The target is a CUB domain of human cubilin.

Target sequence: CNRDYHKAFGNLRSPGWPDNYDNDKDCTVTLTAPQNHTISLFFHSLGIENSVECRNDFLEVRNGSNSNSPLLGKYCGTLLPNPVFSQNNELYLRFKSDSVTSDRGYEIIWTSS

Starting binder sequence: NLKGEHASADLMRIMIDILKRMYKLADPKDKKEVRKLLRTKAFQELEKRAKNGEDDEETNEILLSLFRRIDRLMRIIHIKIVKRNQ

Predicted structure:
């Protein structure tokens, strides 16, 4: 469930989509757009087990290519997030689920320009 | 995709749903731009290809050109919505 995309657009889905995501996942995705482009994420669906500070299950998005990049957002629950925009041509996403309770997950479209 | 539904049809459906949500909140000028996009030959051609299950390089190039336009419109609409809510 770890992926690196070098396409200008596509979709991202939680593992198991459209079924509920499994427990004990830790999946990373990197998106790399063409040089001098930025990336937009648009959320179509979000259902991630809610927790305080999204500490149990979450999707996190960072402005860069790795886990040390600046955080743009961390998501759980069912409230559909606003779009996310990178400052450069790379985004990093991490989906983590713990050992209990799951939900539908996420479906996202990304574009670059 | 569910393997039989083709990636281009799936992406198109999802993008249209997102665009519809943004359209409801857009001002009249931006609504006009969305309607203009939907009437283009490129959009009509993509819709035809999606129904036929085509997912080749030409279909992906049409998708890319439309997604770039949609992304620009959605950014403009989003910025205006944020300003109104400040």
């Amino acid at each position: 469930c770890n992926r690196d995309y070098h396409k200008a657009f596509g979709n991202l889905r939680s593992p198991g989509w459209p079924d509920n995501y499994d427990n004990d996942k830790d999946c990373t995705v990197t998106l790399t757009a063409p040089q001098n482009h930025t990336i937009s994420l648009f959320f179509h669906s979000l259902g991630i087990e809610n927790s305080v500070e999204c500490r149990n299950d979450f999707l996190e998005v960072r402005n860069g290519s790795n886990s040390n990049s600046p955080l743009l957002g961390k998501y759980c629950g069912t409230l559909l997030p606003n779009p996310v925009f990178s400052q450069n041509n790379e985004l990093y996403l991490r989906f983590k689920s713990d050992s209990v309770t799951s939900d539908r997950g996420y479906e996202i479209i990304w574009t670059s320009s | 995709n569910l393997k039989g539904e083709h990636a281009s049809a799936d992406l198109m459906r999802i993008m249209i749903d997102i665009l519809k949500r943004m359209y409801k909140l857009a001002d009249p000028k931006d609504k006009k731009e969305v309607r203009k996009l939907l009437r283009t030959k490129a959009f009509q051609e993509l819709e035809k290809r999606a129904k036929n299950g085509e997912d080749d390089e030409e279909t992906n190039e049409i998708l890319l050109s439309l997604f770039r336009r949609i992304d620009r419109l959605m950014r403009i609409i989003h910025i205006k919505i944020v300003k109104r809510n400040q």

Every structure and every binding outcome described here is a computational prediction, and none has been measured.

## Mutant 1: L64I

L64I leaves predicted affinity essentially unchanged. In helix 4 of the binder, L64 lies against target residues A8 and F9. Isoleucine, equally large and hydrophobic but branched closer to the backbone, keeps the contact with F9 and gives up the one with A8. This suggests that reaching A8 from here matters little. The starting binder remains the parent sequence.

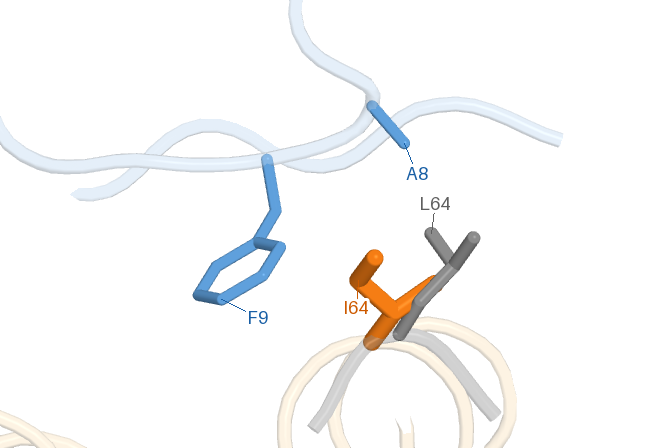
L64I beside target A8 and F9, with the old side chain in gray, the new one in orange and the target's residues in blue. Here and below, any dashes link polar atoms that lie close in one sampled model; only those that persist from model to model count as bonds in the text.

## Mutant 2: M74F

M74F is predicted to stabilize the complex. The methionine in helix 4 rests on target F42, whereas phenylalanine reaches both F42 and P83. A rigid aromatic ring is a plausible match for this nonpolar pair of rings. The binder also shifts: its N60 meets target F9 and its R68 hydrogen-bonds to the backbone of target S112, while its I18 leaves target F42 and H44. Some of the benefit may come from this rearrangement. M74F is carried forward into the parent sequence.

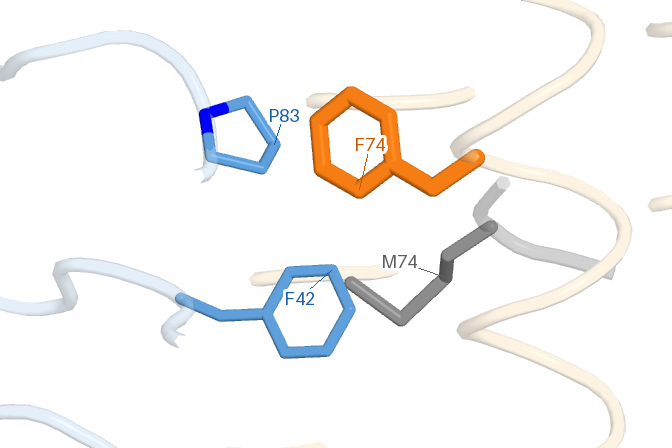
M74F with target F42 and P83.

## Mutant 3: I14D

With I14D, predicted affinity decreases sharply. I14, in helix 1, nestles against target H44 and I109. In a shifted pose, aspartate still touches H44 and forms a salt bridge with target R13, but it loses I109 and sits near the negative charge of target E107. The salt bridge apparently cannot pay for the lost hydrophobic contact and the likely repulsion. The parent sequence keeps I14.

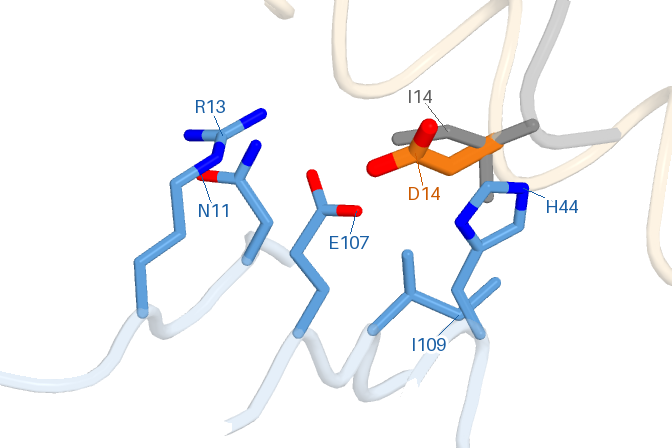
I14D among target N11, R13, H44, E107 and I109.

## Mutant 4: R21L

R21L is predicted to diminish binding greatly. From helix 1, R21 lies along target L80 and hydrogen-bonds to the backbone of target L80 and P81. Leucine only grazes target F43 and L80. Backbone carbonyls need hydrogen-bond donors, which arginine supplies at the end of a long side chain, so the loss of both reach and donors probably explains the result. R21 stays.

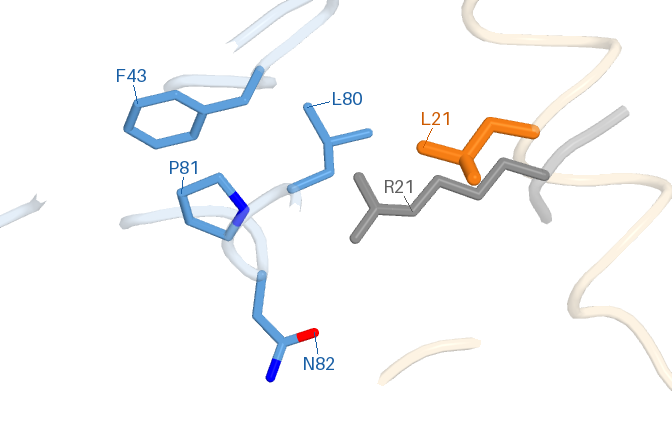
R21L near target F43, L80, P81 and N82.

## Mutant 5: L63S

The mutation L63S is predicted to destabilize the complex strongly. L63 is one of the helix 4 side chains covering target F9. The small, polar serine makes no lasting contact with the target, and the binder changes position. An exposed aromatic ring such as F9 offers hydrophobic surface to bury, and leucine appears to do an important share of that work. The mutation is dropped.

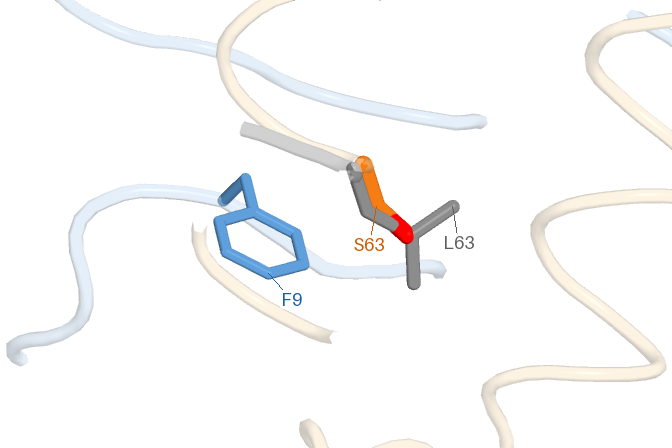
L63S beside target F9.

## Mutant 6: F74L

Predicted affinity decreases markedly with F74L. Leucine touches the same target residues as phenylalanine, F42 and P83, so the identity of the partners does not explain the loss. Since methionine also fares worse than phenylalanine at this helix 4 position, a reasonable inference is that a broad, flat ring fills the space better than either aliphatic side chain. F74 is retained.

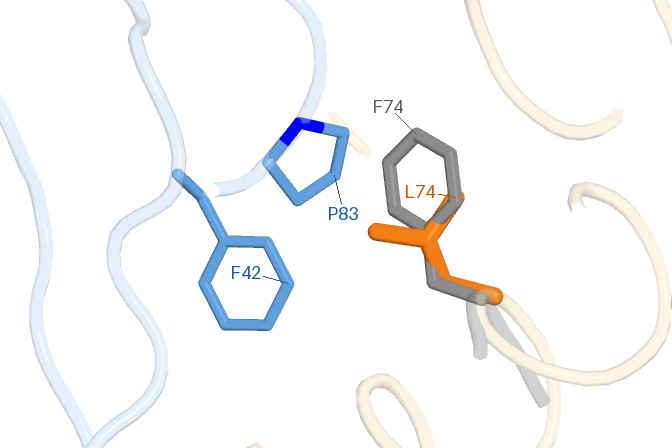
F74L with target F42 and P83.

## Mutant 7: K3D

K3D makes no appreciable difference to predicted affinity. K3 sits in a loop near the binder's N terminus, close to the similarly positive target R13. Aspartate removes that potential repulsion but finds no stable partner of its own. Charges on a mobile, water-exposed loop are often well screened, which may be why the reversal counts for so little. The parent sequence is unchanged.

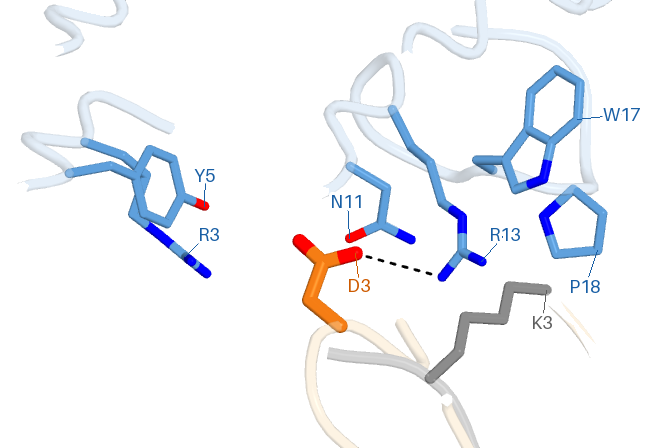
K3D with target R3, Y5, N11, R13, W17 and P18.

## Mutant 8: D71T

D71T is predicted to diminish binding. In helix 4, D71 hydrogen-bonds to target S40 and contacts target F42 and T111. Threonine keeps only F42, and binder R75, a turn away, also loses its hydrogen bond to S40. The carboxylate seems to support a polar network on this hydroxyl-rich patch that the shorter threonine cannot maintain. D71 is kept.

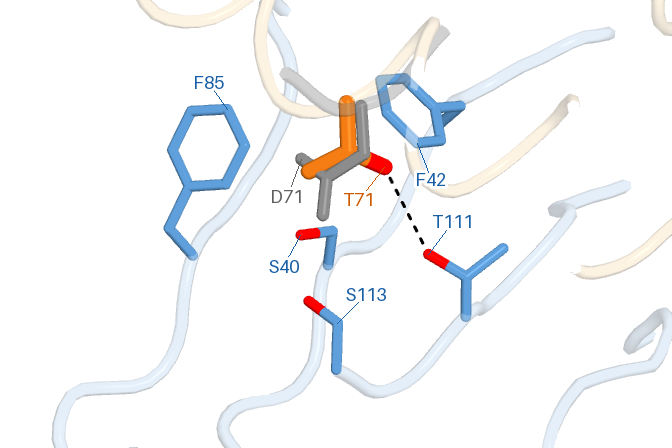
D71T among target S40, F42, F85, T111 and S113.

## Mutant 9: I14Q

For I14Q, predicted affinity decreases steeply. Glutamine preserves the contact with target I109, loses target H44, and hydrogen-bonds to target N11 and E107. Because glutamine is neutral, charge repulsion cannot be the whole problem at position 14. A polar group must give up bonds to water on entering an interface, so its new hydrogen bonds may be worth less than the isoleucine packing they replace. The mutation is not kept.

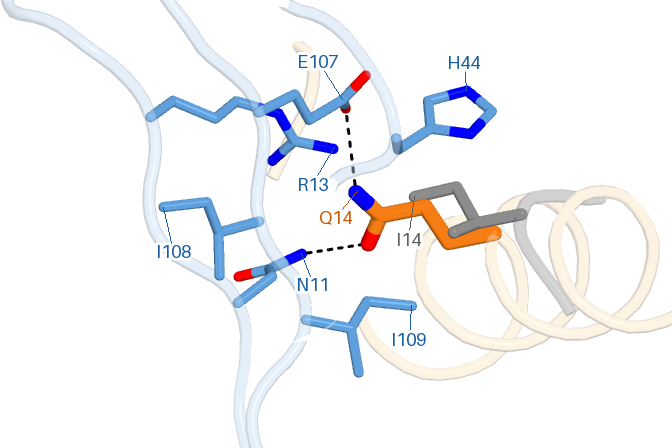
I14Q with target N11, R13, H44, E107, I108 and I109.

## Mutant 10: R13V

R13V, in helix 1 of the binder, is predicted to destabilize the complex. Neither the arginine nor the valine touches the target consistently, so direct contacts offer no explanation. The binder does move, bringing its L2 and E5 onto target F9 and A8, respectively, while its R21 stops packing against target L80. Valine favors helices less than arginine does, so an indirect effect through helix 1 is possible. The parent sequence keeps its arginine.

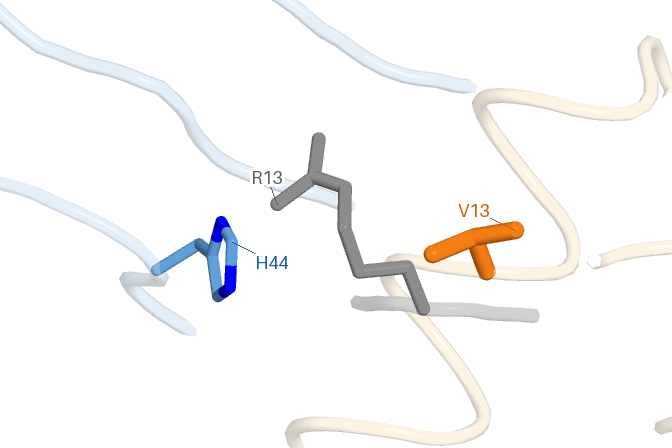
The binder mutation R13V with target H44.

## Mutant 11: I14N

Predicted affinity decreases with I14N, though less severely than with aspartate or glutamine. Like glutamine, asparagine hydrogen-bonds to target N11 and E107 and stays against target I109 while losing H44. Elsewhere, binder R68 loses its bond to the backbone of target S112. An amide again seems a poor exchange for a hydrophobic side chain, although the contacts do not show why this one costs less. I14 remains.

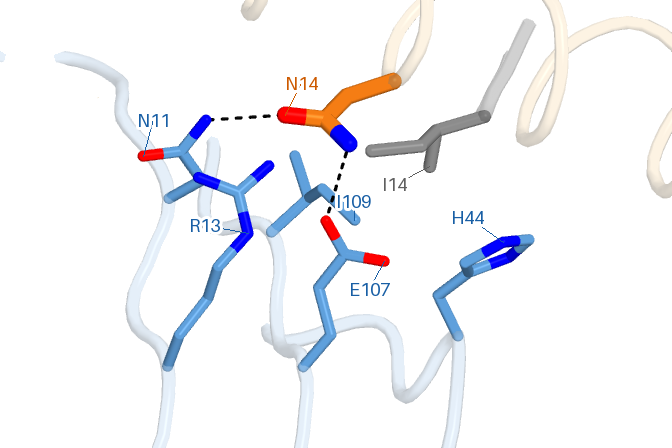
I14N near target N11, R13, H44, E107 and I109.

## Mutant 12: I14E

I14E is predicted to diminish binding severely. Glutamate touches target H44, hydrogen-bonds to target N11 and forms a salt bridge with target R13, but it loses target I109 and approaches the like charge of target E107. Every polar replacement tried here, short or long, charged or neutral, falls behind isoleucine. That pattern points to a need for nonpolar packing, and the parent sequence stands.

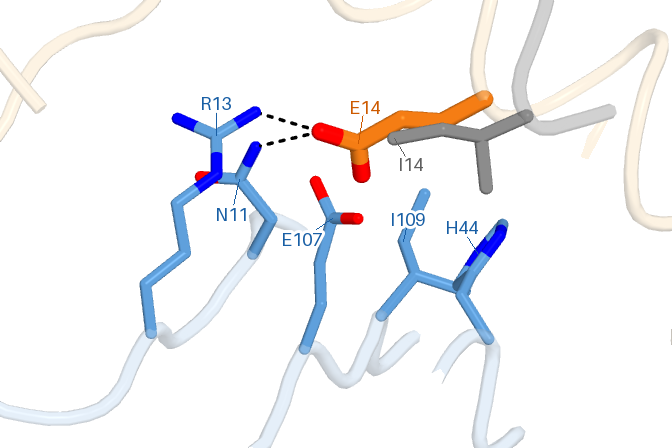
I14E surrounded by target N11, R13, H44, E107 and I109.

## Mutant 13: N60M

N60M is predicted to destabilize the complex greatly. In the parent sequence, N60 of helix 4 leans on target F9. Methionine might seem a natural partner for that ring, but the mutant cannot be placed reliably on the target. Its contacts are therefore uncertain, and the cause of the loss remains open. N60 is retained.

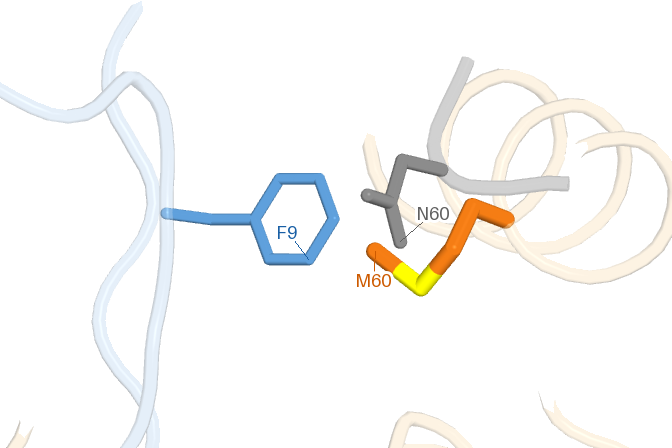
N60M with target F9.

## Mutant 14: H78G

H78G is predicted to boost binding substantially. H78, in helix 4, presses against target N82 and F85, whereas glycine only brushes target P83 and F85. The binder settles into a new pose in which its distant E5 contacts target K7 and A8 and hydrogen-bonds to the A8 backbone. Some contacts disappear, including that of binder N60 with target F9.

Glycine usually costs helix stability and offers almost nothing to pack with, so the benefit is probably indirect: removing the histidine may let the whole binder sit more favorably. H78G joins M74F in the parent sequence.

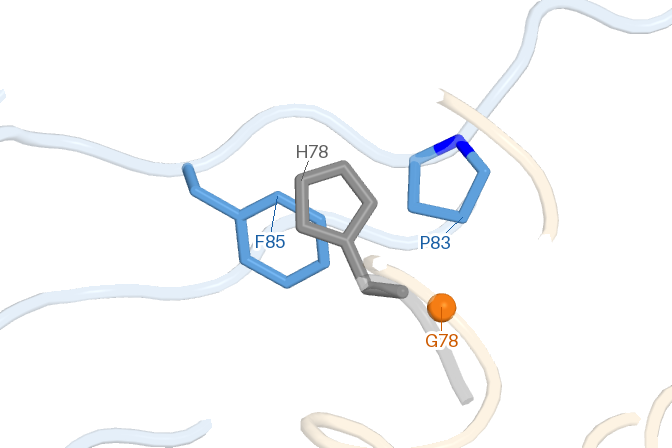
H78G near target P83 and F85, with the old binder superimposed on the new pose.

## Mutant 15: R75Y

With R75Y, predicted affinity holds roughly steady. R75, in helix 4, hydrogen-bonds to the side chains and backbone of target T38 and S113. Tyrosine gives these up and lies against target F85, while binder M15 loses touch with target F9. The aromatic contact may roughly offset the lost bonds, suggesting that this position can engage the target in either way. R75 stays in the parent sequence.

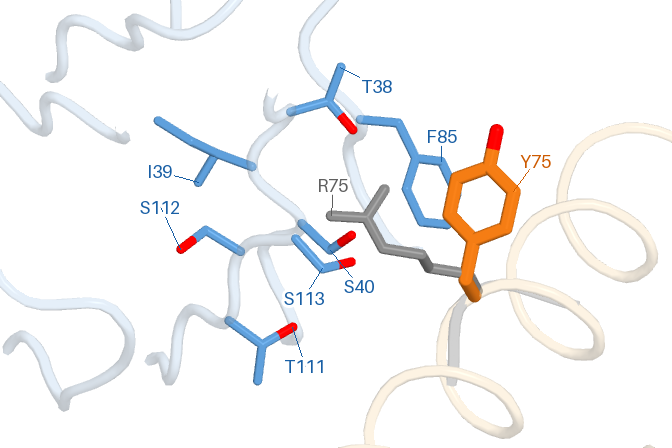
R75Y with target T38, S40, F85, S113 and their neighbors.

## Mutant 16: A7L

A7L is predicted to diminish binding. A7, in the binder's N-terminal loop, scarcely reaches target F9. Leucine makes fuller contact with the ring, and binder L2 joins it, but binder E5 loses its hold on target K7 and A8, including the backbone hydrogen bond. The extra bulk appears to displace interactions worth more than those it adds. The alanine is kept.

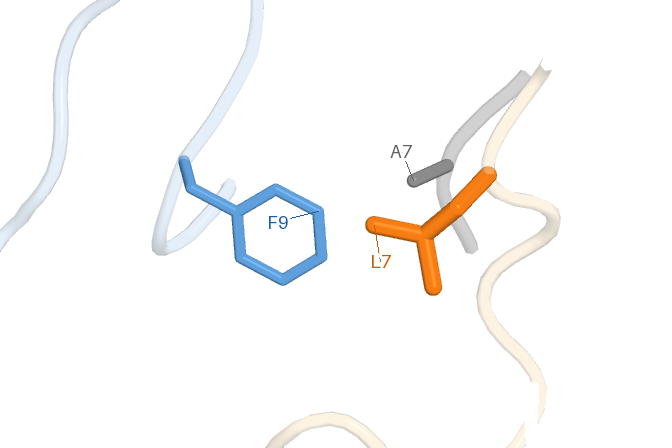
A7L beside target F9.

## Mutant 17: V82A

With V82A, predicted affinity decreases by a wide margin. V82, toward the end of helix 4, rests on target P83, while the smaller alanine has no persistent contact. The pose changes, and binder E5 again comes away from target K7 and A8. Valine may act as a hydrophobic support that helps orient the whole binder, and a new hydrogen bond from binder D71 to target S40 evidently does not compensate. V82 remains.

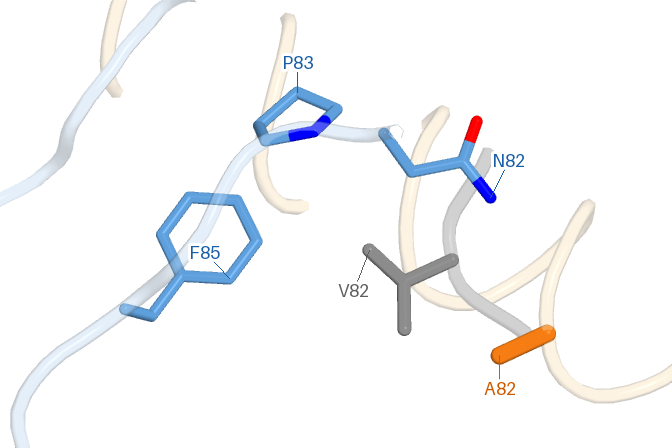
V82A with target N82, P83 and F85.

## Mutant 18: D10E

D10E has little effect on predicted affinity. Both aspartate and glutamate form a salt bridge from helix 1 to target R13. The longer glutamate also comes near the negative target E107, with no clear net penalty. The ion pair seems to tolerate either length, and the parent sequence keeps D10.

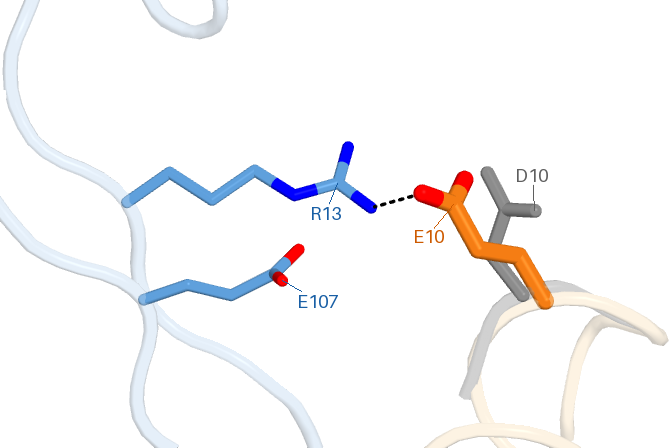
D10E with target R13 and E107.

## What the predictions favor

The best design overall is M74F+H78G, whose predicted affinity is far higher than that of the starting binder.

Final binder sequence: NLKGEHASADLMRIMIDILKRMYKLADPKDKKEVRKLLRTKAFQELEKRAKNGEDDEETNEILLSLFRRIDRLFRIIGIKIVKRNQ

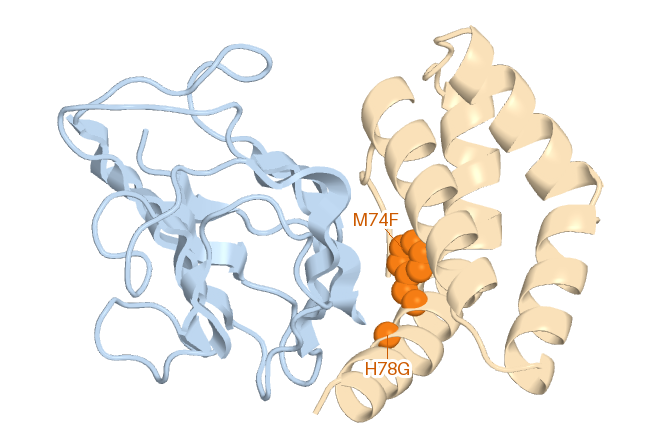
The whole final complex, with the target in pale blue, the binder in pale orange and the side chains that differ from the start as orange spheres.

The predictions favor a binder whose helices 1 and 4 cover the nonpolar side chains on the target's strands and the adjoining loop. The clearest preferences are for isoleucine at binder position 14 against target H44 and I109, leucine at 63 against target F9, and valine at 82 against target P83. Position 74 does best with an aromatic ring, which in the final pose meets target F42, I109 and T111. At 78, glycine is strongly favored over histidine, probably because it leaves room beside the target loop.

Polar side chains appear most useful where they have specific partners. Binder R21 donates a hydrogen bond to the target backbone, at F43 in the final pose, and binder D71 bonds to target S40, T111 or S113 depending on the pose. Either acidic residue at binder position 10 pairs with target R13. Binder positions 3, 64 and 75 tolerate the replacements tried.

The predictions argue against polar residues at binder position 14, even when they add hydrogen bonds or a salt bridge, and against the smaller side chains tried at 21, 63, 71, 74 and 82. They also discourage adding hydrophobic residues indiscriminately: leucine at 7, valine at 13 and methionine at 60 are each predicted to diminish binding.